Tuning a nanobody against a Moraxella CdiI immunity protein

A tyrosine on one of the target's helices is the landmark of this site, with a leucine beside it and acidic side chains close by. The target is a CdiI immunity protein domain-containing protein from Moraxella, and the binder is a nanobody. All structures and outcomes here were computed, not measured.

Target sequence: MKKISRNHLEKLYDLETILSYLNPDIISDDVYDKLVHLSFDDYDRIIDIAYANHFESLDDINKNAFKKIINQSLNELSDEDIDYIFQSTTYFPMENSENHQFVKNLLLTIKDRFDWI

Starting nanobody: QVQLAETGGGLVQPGGARTLSCAASESDVDVIKMGWYRQAPGKPRELVAEISVSGLTIYGDSLKGRFTISRDNAANTVNLQMNNLAPEDTALYYCNAYVYVDDKMVNYWGQGTQVTVSS

Here is the predicted structure of the unmutated complex.
Amino acid sequence: MKKISRNHLEKLYDLETILSYLNPDIISDDVYDKLVHLSFDDYDRIIDIAYANHFESLDDINKNAFKKIINQSLNELSDEDIDYIFQSTTYFPMENSENHQFVKNLLLTIKDRFDWI
Amino acid sequence: QVQLAETGGGLVQPGGARTLSCAASESDVDVIKMGWYRQAPGKPRELVAEISVSGLTIYGDSLKGRFTISRDNAANTVNLQMNNLAPEDTALYYCNAYVYVDDKMVNYWGQGTQVTVSS
Repeated sequence: MKKISRNHLEKLYDLETILSYLNPDIISDDVYDKLVHLSFDDYDRIIDIAYANHFESLDDINKNAFKKIINQSLNELSDEDIDYIFQSTTYFPMENSENHQFVKNLLLTIKDRFDWI
Repeated sequence: QVQLAETGGGLVQPGGARTLSCAASESDVDVIKMGWYRQAPGKPRELVAEISVSGLTIYGDSLKGRFTISRDNAANTVNLQMNNLAPEDTALYYCNAYVYVDDKMVNYWGQGTQVTVSS
């Protein structure tokens, strides 16, 4: 039936935690108002509004945790897993048919911008 | 069936600090994520902080780095260190936990603990 291993659930909800910065039930009205009018392919602007201030305040341990979880999500979660978490977590107005592609592109853009030299 | 016990609320002066603590009542359940939300009168509930079992943390966007969440996975306990408290931090603070039980995720809430910042 619909059994999911504990380990897989942890990975799903790690992605859910990253996506919480786009969840209108969690973010402030000010952040939501800035996000809702963006083109969904403007990843740099989405990151500037929803992620950048939070990431700038993180210590190295938490930054490394985000790095690990982003790589885990890209490498180990199916498109179906990503679509499920996106639909159950975020209400960001965009086409549902390619939610996993939006998430993957967002995560890849975050990864590129967070260059740990 | 899981109950969340919040402690640490109370009256505090502006600029002061508080540690909130929350413990899940069942040791044999899989607590996947724990966190804190707050609600001031007449305002919507908002995220304060969450921490996953893997240690990933997120914070609400209005906190300006003043709050730190930490977790003891062995005790299923989450702590919230709040520093430099201001009157706008006055709210009912709720513990929240995502628990895997009976092959599904279940979301539990505590009854809340009041933090009041005033002289």

Numbering runs sequentially along each chain, not by an antibody scheme. Each round tested a mutation against the working design, meaning the best one so far.

Introduced into CDR1, arginine in place of Lys33 lowered the predicted affinity. The lysine had formed a salt bridge with target Glu16 and a hydrogen bond to Thr17. Arginine kept the charge, but its pose was uncertain, so a poor fit of its bulkier tip is only a guess.

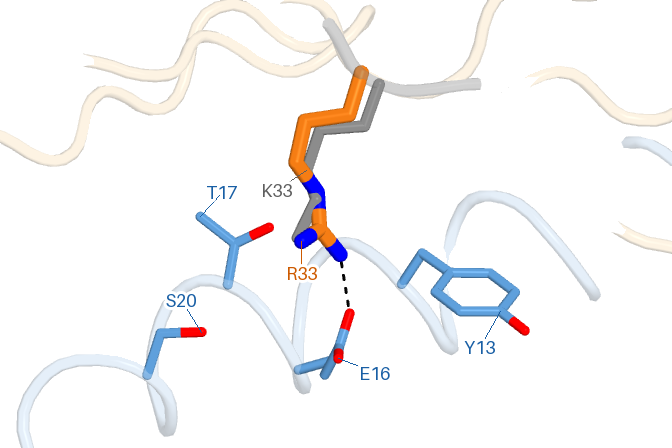
Arginine in place of Lys33 near target Tyr13, Glu16, Thr17 and Ser20, with the old side chain gray, the new one orange and target residues blue. Each close-up shows one of several predicted models, with close polar atoms joined by dashes; only those that persist from model to model count as bonds in the text.

With aspartate in place of Ser52 in CDR2, the binder was predicted to bind far less avidly. The serine had hydrogen-bonded to target Asp14. The variant could not be placed reliably, though repulsion between neighboring carboxylates is a plausible cause.

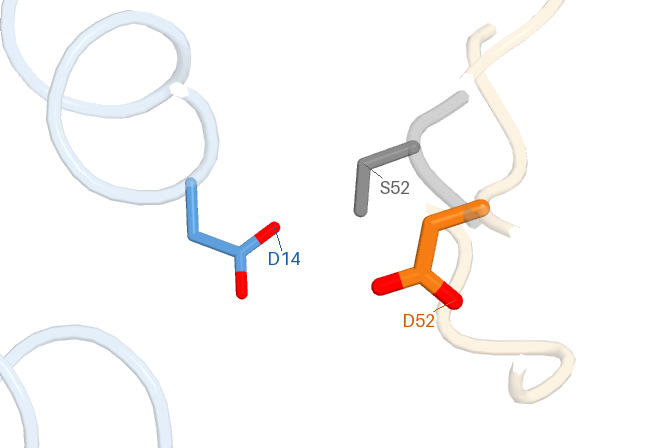
Aspartate in place of Ser52, with target Asp14.

When valine was put in place of Ile58 in CDR2, the modelled grip weakened. Both residues rested against target Thr17 and Tyr21, but valine is a carbon shorter and probably filled the space less well.

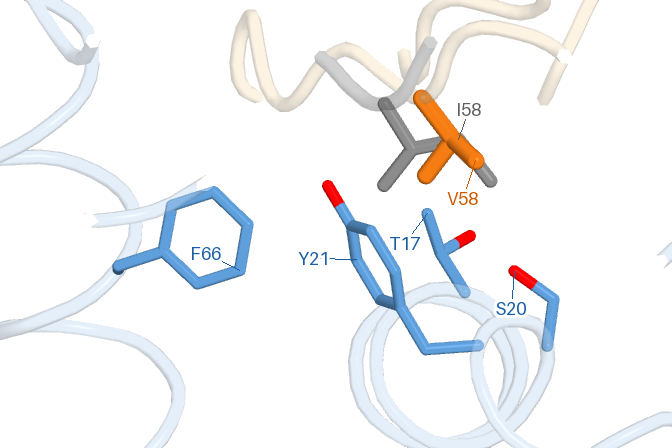
Valine in place of Ile58, with target Thr17, Ser20, Tyr21 and Phe66.

The variant with phenylalanine in place of Ile58 was a far weaker binder by prediction. No trustworthy pose emerged, but the ring may have been too large for isoleucine's spot against target Thr17 and Tyr21. Together with valine, this suggested a narrow size preference.

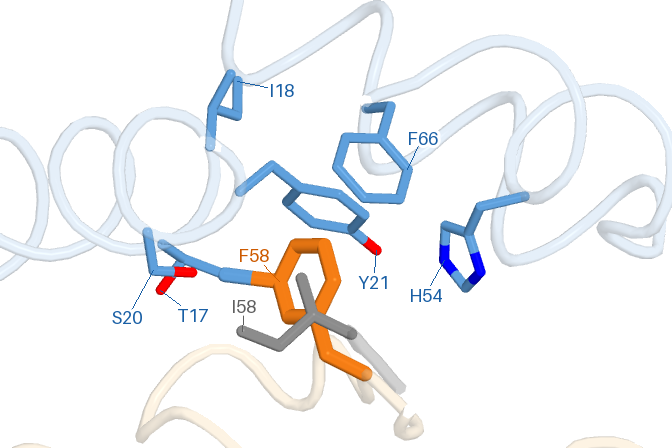
Phenylalanine in place of Ile58, with target Thr17, Ile18, Tyr21 and Phe66.

Glutamine in place of Asp30 in CDR1 left the computed affinity about unchanged. It gave up the salt bridge to target Arg6 but still lay against that residue, while binder Ile32 gained contact with target Leu9, perhaps compensating. The working design kept its aspartate.

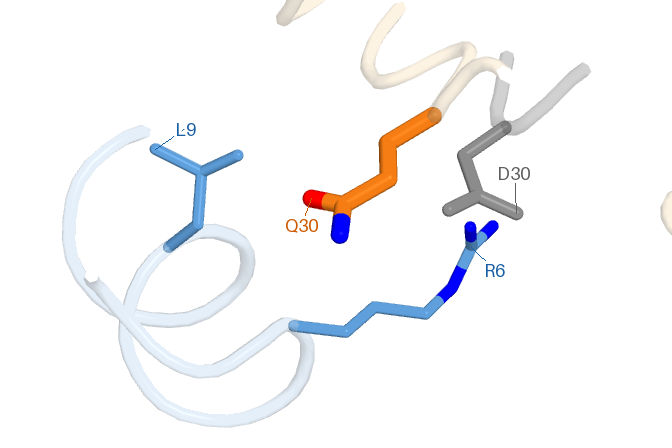
Glutamine in place of Asp30, with target Arg6 and Leu9.

With glutamate in place of Asp30, the binder was expected to bind less avidly. Both the packing and the salt bridge with target Arg6 survived, so the contacts did not explain the drop. Matching the charge was apparently not enough.

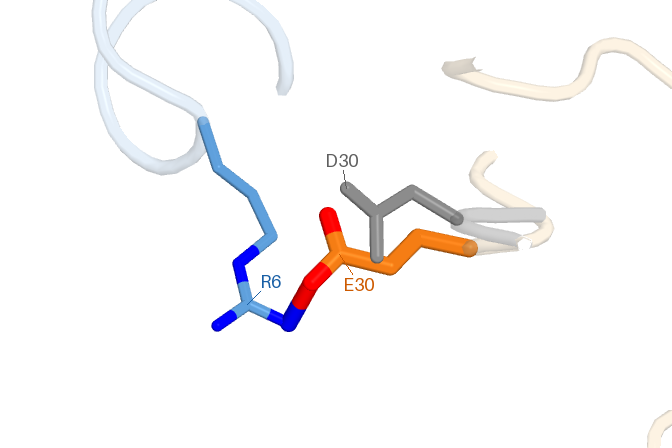
Glutamate in place of Asp30, with target Arg6.

Once isoleucine stood in place of Met105 in CDR3, the target was held more tightly in the model. Both side chains covered target Leu9 and Tyr13, but the stiffer, branched isoleucine may have suited that hydrophobic patch better. Binder Thr57 also gained a backbone hydrogen bond to target Asn62. The mutation joined the working design.

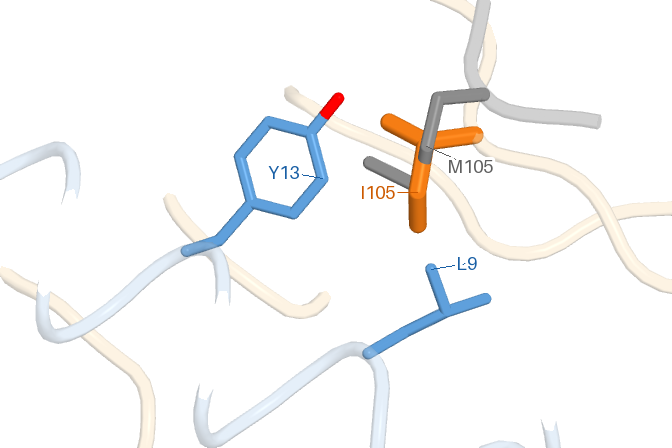
Isoleucine in place of Met105, with target Leu9 and Tyr13.

As a variant of that design, tryptophan in place of Tyr100 in CDR3 made a weaker predicted binder. Tyrosine had reached target Arg6 and Leu9, whereas the larger ring met only Leu9. Binder Thr57 also lost its backbone bond. An unfavorable approach of binder Glu50 to target Glu16 disappeared, evidently without making up the difference.

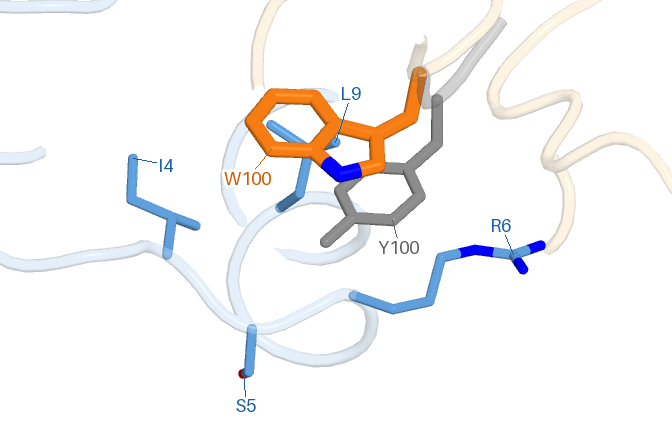
Tryptophan in place of Tyr100, with target Ile4, Ser5, Arg6 and Leu9.

Introduced into CDR2, serine in place of Thr57 improved the computed affinity and was carried forward. Both residues hydrogen-bonded to target Asn62 through backbone and side chain. Elsewhere, binder Asp30 stopped packing against target Arg6, and binder Ile32 left target Glu10. These contacts offered no clear reason for the gain.

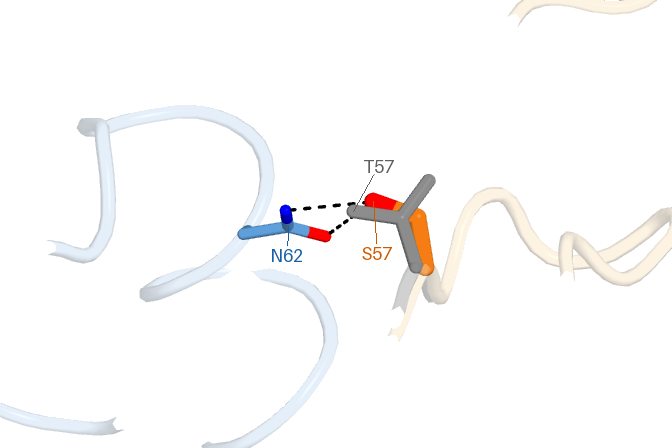
Serine in place of Thr57, with target Asn62.

With lysine in place of Ser54 in CDR2, predicted binding was much as before, and the serine stayed. Lysine traded a hydrogen bond to target Asp14 for salt bridges to Glu10 and Asp14, plus contact with Ile69. However, binder Ser52 lost its bond to Asp14 and binder Val53 came off Glu10, so gains and losses may have cancelled.

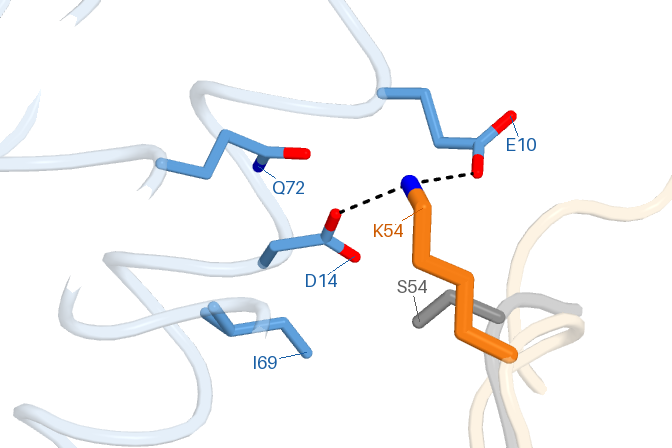
Lysine in place of Ser54, with target Glu10, Asp14, Ile69 and Gln72.

When proline went in place of Ser57, the modelled hold became far weaker. Proline has neither a backbone NH nor a hydroxyl, and it merely rested on target Asn62 where serine had hydrogen-bonded. Binder Lys33 lost its bond to target Thr17, and binder Leu56 shifted from Thr17 toward Asn62. Target Arg6 lost binder Tyr100 and regained packing from Asp30. The rigid ring probably disturbed the loop's seating.

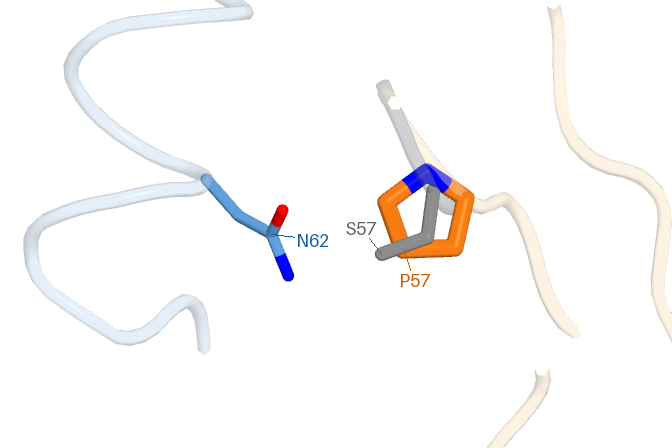
Proline in place of Ser57, with target Asn62.

The variant with histidine in place of Ser54 was predicted to be a weaker binder. Histidine exchanged the bond to target Asp14 for a hydrogen bond and packing with Glu10. As with lysine, binder Ser52 and Val53 lost their contacts, but here there were no salt bridges to compensate, which may explain the difference.

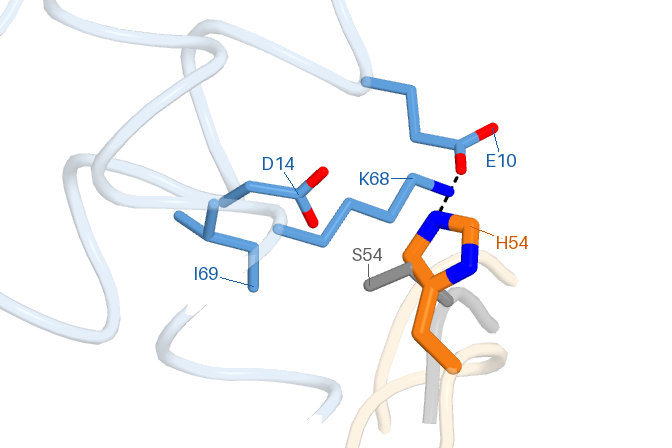
Histidine in place of Ser54, with target Glu10, Asp14, Lys68 and Ile69.

Leucine in place of Tyr100 reduced the expected affinity. It still touched target Arg6 and Leu9, though presumably over less surface than a flat ring. Tryptophan had also fallen short, so tyrosine's particular shape seemed to matter.

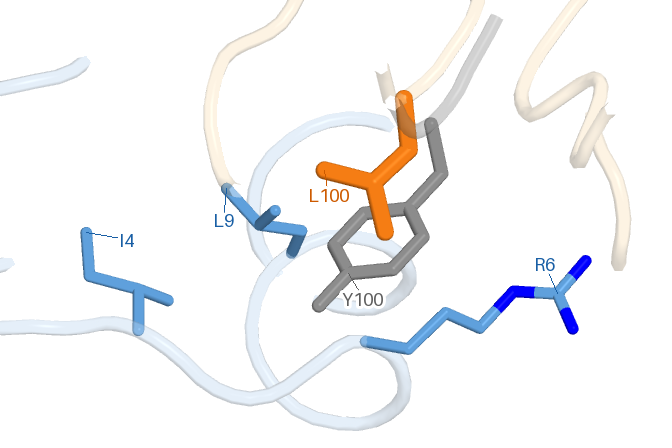
Leucine in place of Tyr100, with target Ile4, Arg6 and Leu9.

With alanine in place of Lys104 in CDR3, the binder was predicted to bind about as avidly as before. Either residue only grazed target Leu9, suggesting that the side chain contributed little. The lysine was retained.

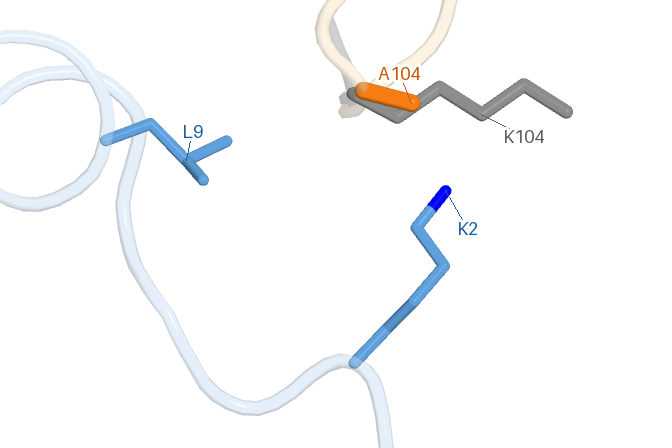
Alanine in place of Lys104, with target Lys2 and Leu9.

When asparagine was put in place of Asp30, the target was held more weakly in the model. The salt bridge to target Arg6 became a hydrogen bond with some packing, and binder Ile32 returned to target Glu10. Lost charge is a tempting explanation, but neutral glutamine had been tolerated in the starting design, so the cause remained unclear.

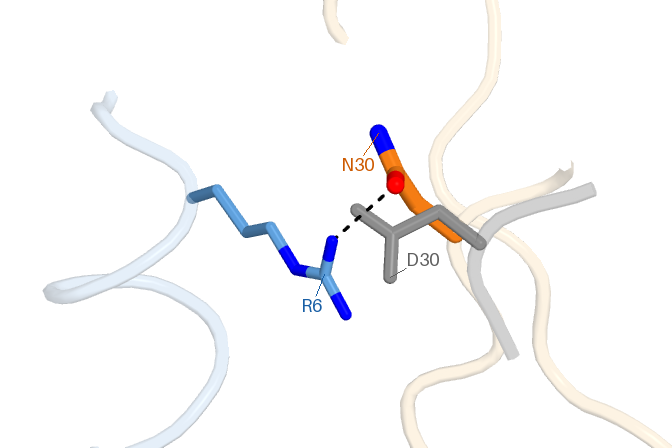
Asparagine in place of Asp30, with target Arg6.

As a variant of the working design, threonine in place of Ser52 made a stronger predicted binder and was adopted. The hydrogen bond to target Asp14 gave way to packing against Thr17. The added methyl group probably supplied a snug contact without bringing a negative charge near Asp14.

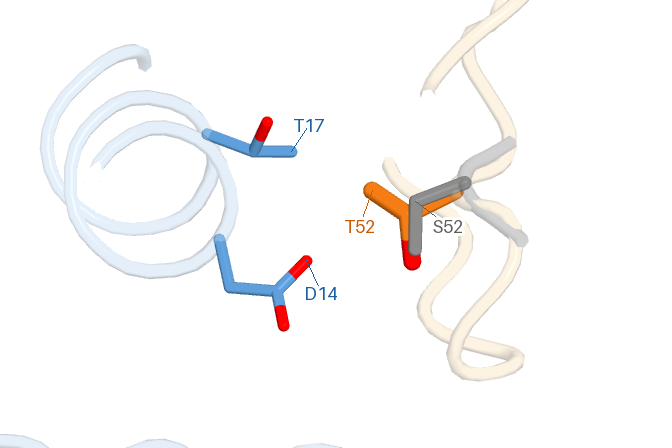
Threonine in place of Ser52, with target Asp14 and Thr17.

Introduced into this design, alanine in place of Ser57 roughly conserved the computed affinity and was not kept. By now the serine bonded to target Asn62 only through its backbone, which alanine also did, so the hydroxyl looked dispensable. Nearby, binder Thr52 and Ser54 gained hydrogen bonds to target Asp14 and Glu10 respectively, and binder Leu56 reached target Ile18.

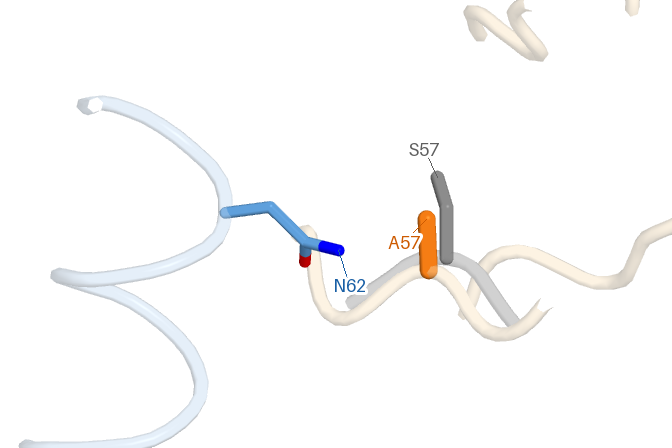
Alanine in place of Ser57, with target Asn62.

With valine in place of Ile105, modelled binding was about the same, and isoleucine stayed. Valine still covered target Leu9 and Tyr13, consistent with a preference for compact, branched side chains. Binder Ile32 regained target Glu10 and binder Thr52 bonded to target Asp14, while binder Lys33 stopped packing against target Thr17.

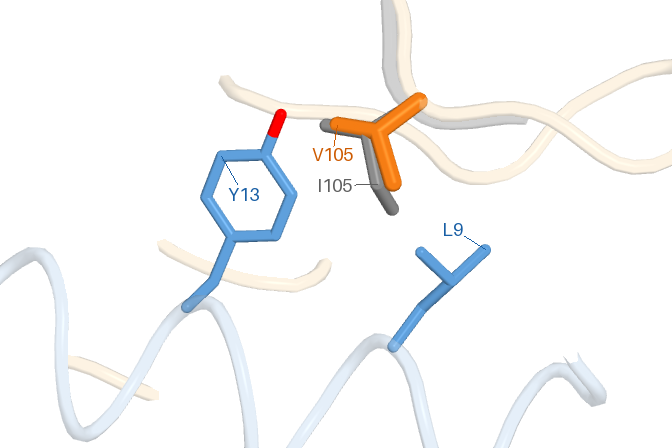
Valine in place of Ile105, with target Leu9 and Tyr13.

When threonine stood in place of Asp103 in CDR3, the predicted hold was about equally tight, so the aspartate remained. The salt bridge to target Lys3 vanished, and threonine only brushed Ile4 and Leu9, while binder Asp61 gained contact with target Val31. That peripheral charge pair seemed to be worth little.

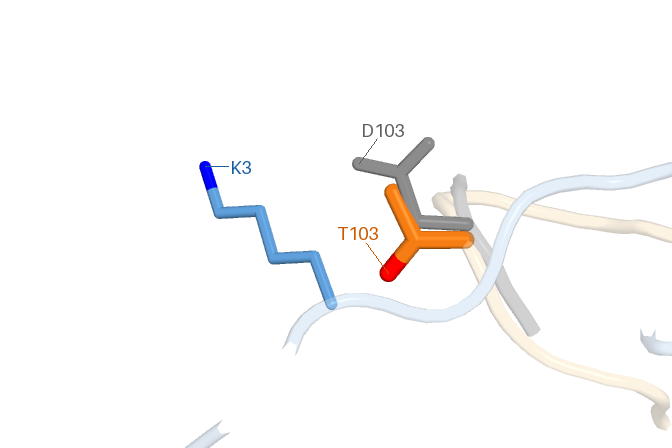
Threonine in place of Asp103, with target Lys3.

The best design carried threonine in place of Ser52, serine in place of Thr57 and isoleucine in place of Met105. It was predicted to bind far better than the starting nanobody, with a confidently modelled interface.

Final nanobody: QVQLAETGGGLVQPGGARTLSCAASESDVDVIKMGWYRQAPGKPRELVAEITVSGLSIYGDSLKGRFTISRDNAANTVNLQMNNLAPEDTALYYCNAYVYVDDKIVNYWGQGTQVTVSS

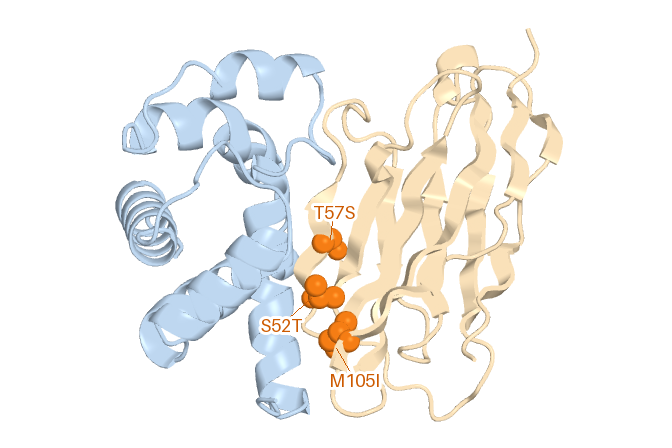
The final complex, with the target pale blue, the binder pale orange and the side chains that differ from the start as orange spheres.

For this target, the predictions favor closely sized side chains against the helices. On the binder, that means isoleucine or valine at 105 over target Leu9 and Tyr13, tyrosine at 100 against Arg6 and Leu9, and isoleucine at 58 against Thr17 and Tyr21. Binder Leu56, on target Thr17, Ala65, Phe66 and Ile69, and binder Tyr98, on target Tyr13, add to the packing but were never varied. Neither was framework Asp61, which hydrogen-bonds to target Ser28 and His54.

At the polar contacts, the models favor binder Lys33 facing target Glu16, threonine at 52 beside Thr17, and serine or lysine at 54 near Asp14. Binder position 57 does best with serine or alanine and a backbone free to bond to target Asn62. Aspartate or glutamine serves at 30, and 103 and 104 look permissive. The predictions argue most strongly against an acid at 52, proline at 57 and an aromatic ring at 58, and they give little reason to chase extra salt bridges at the expense of neighboring contacts.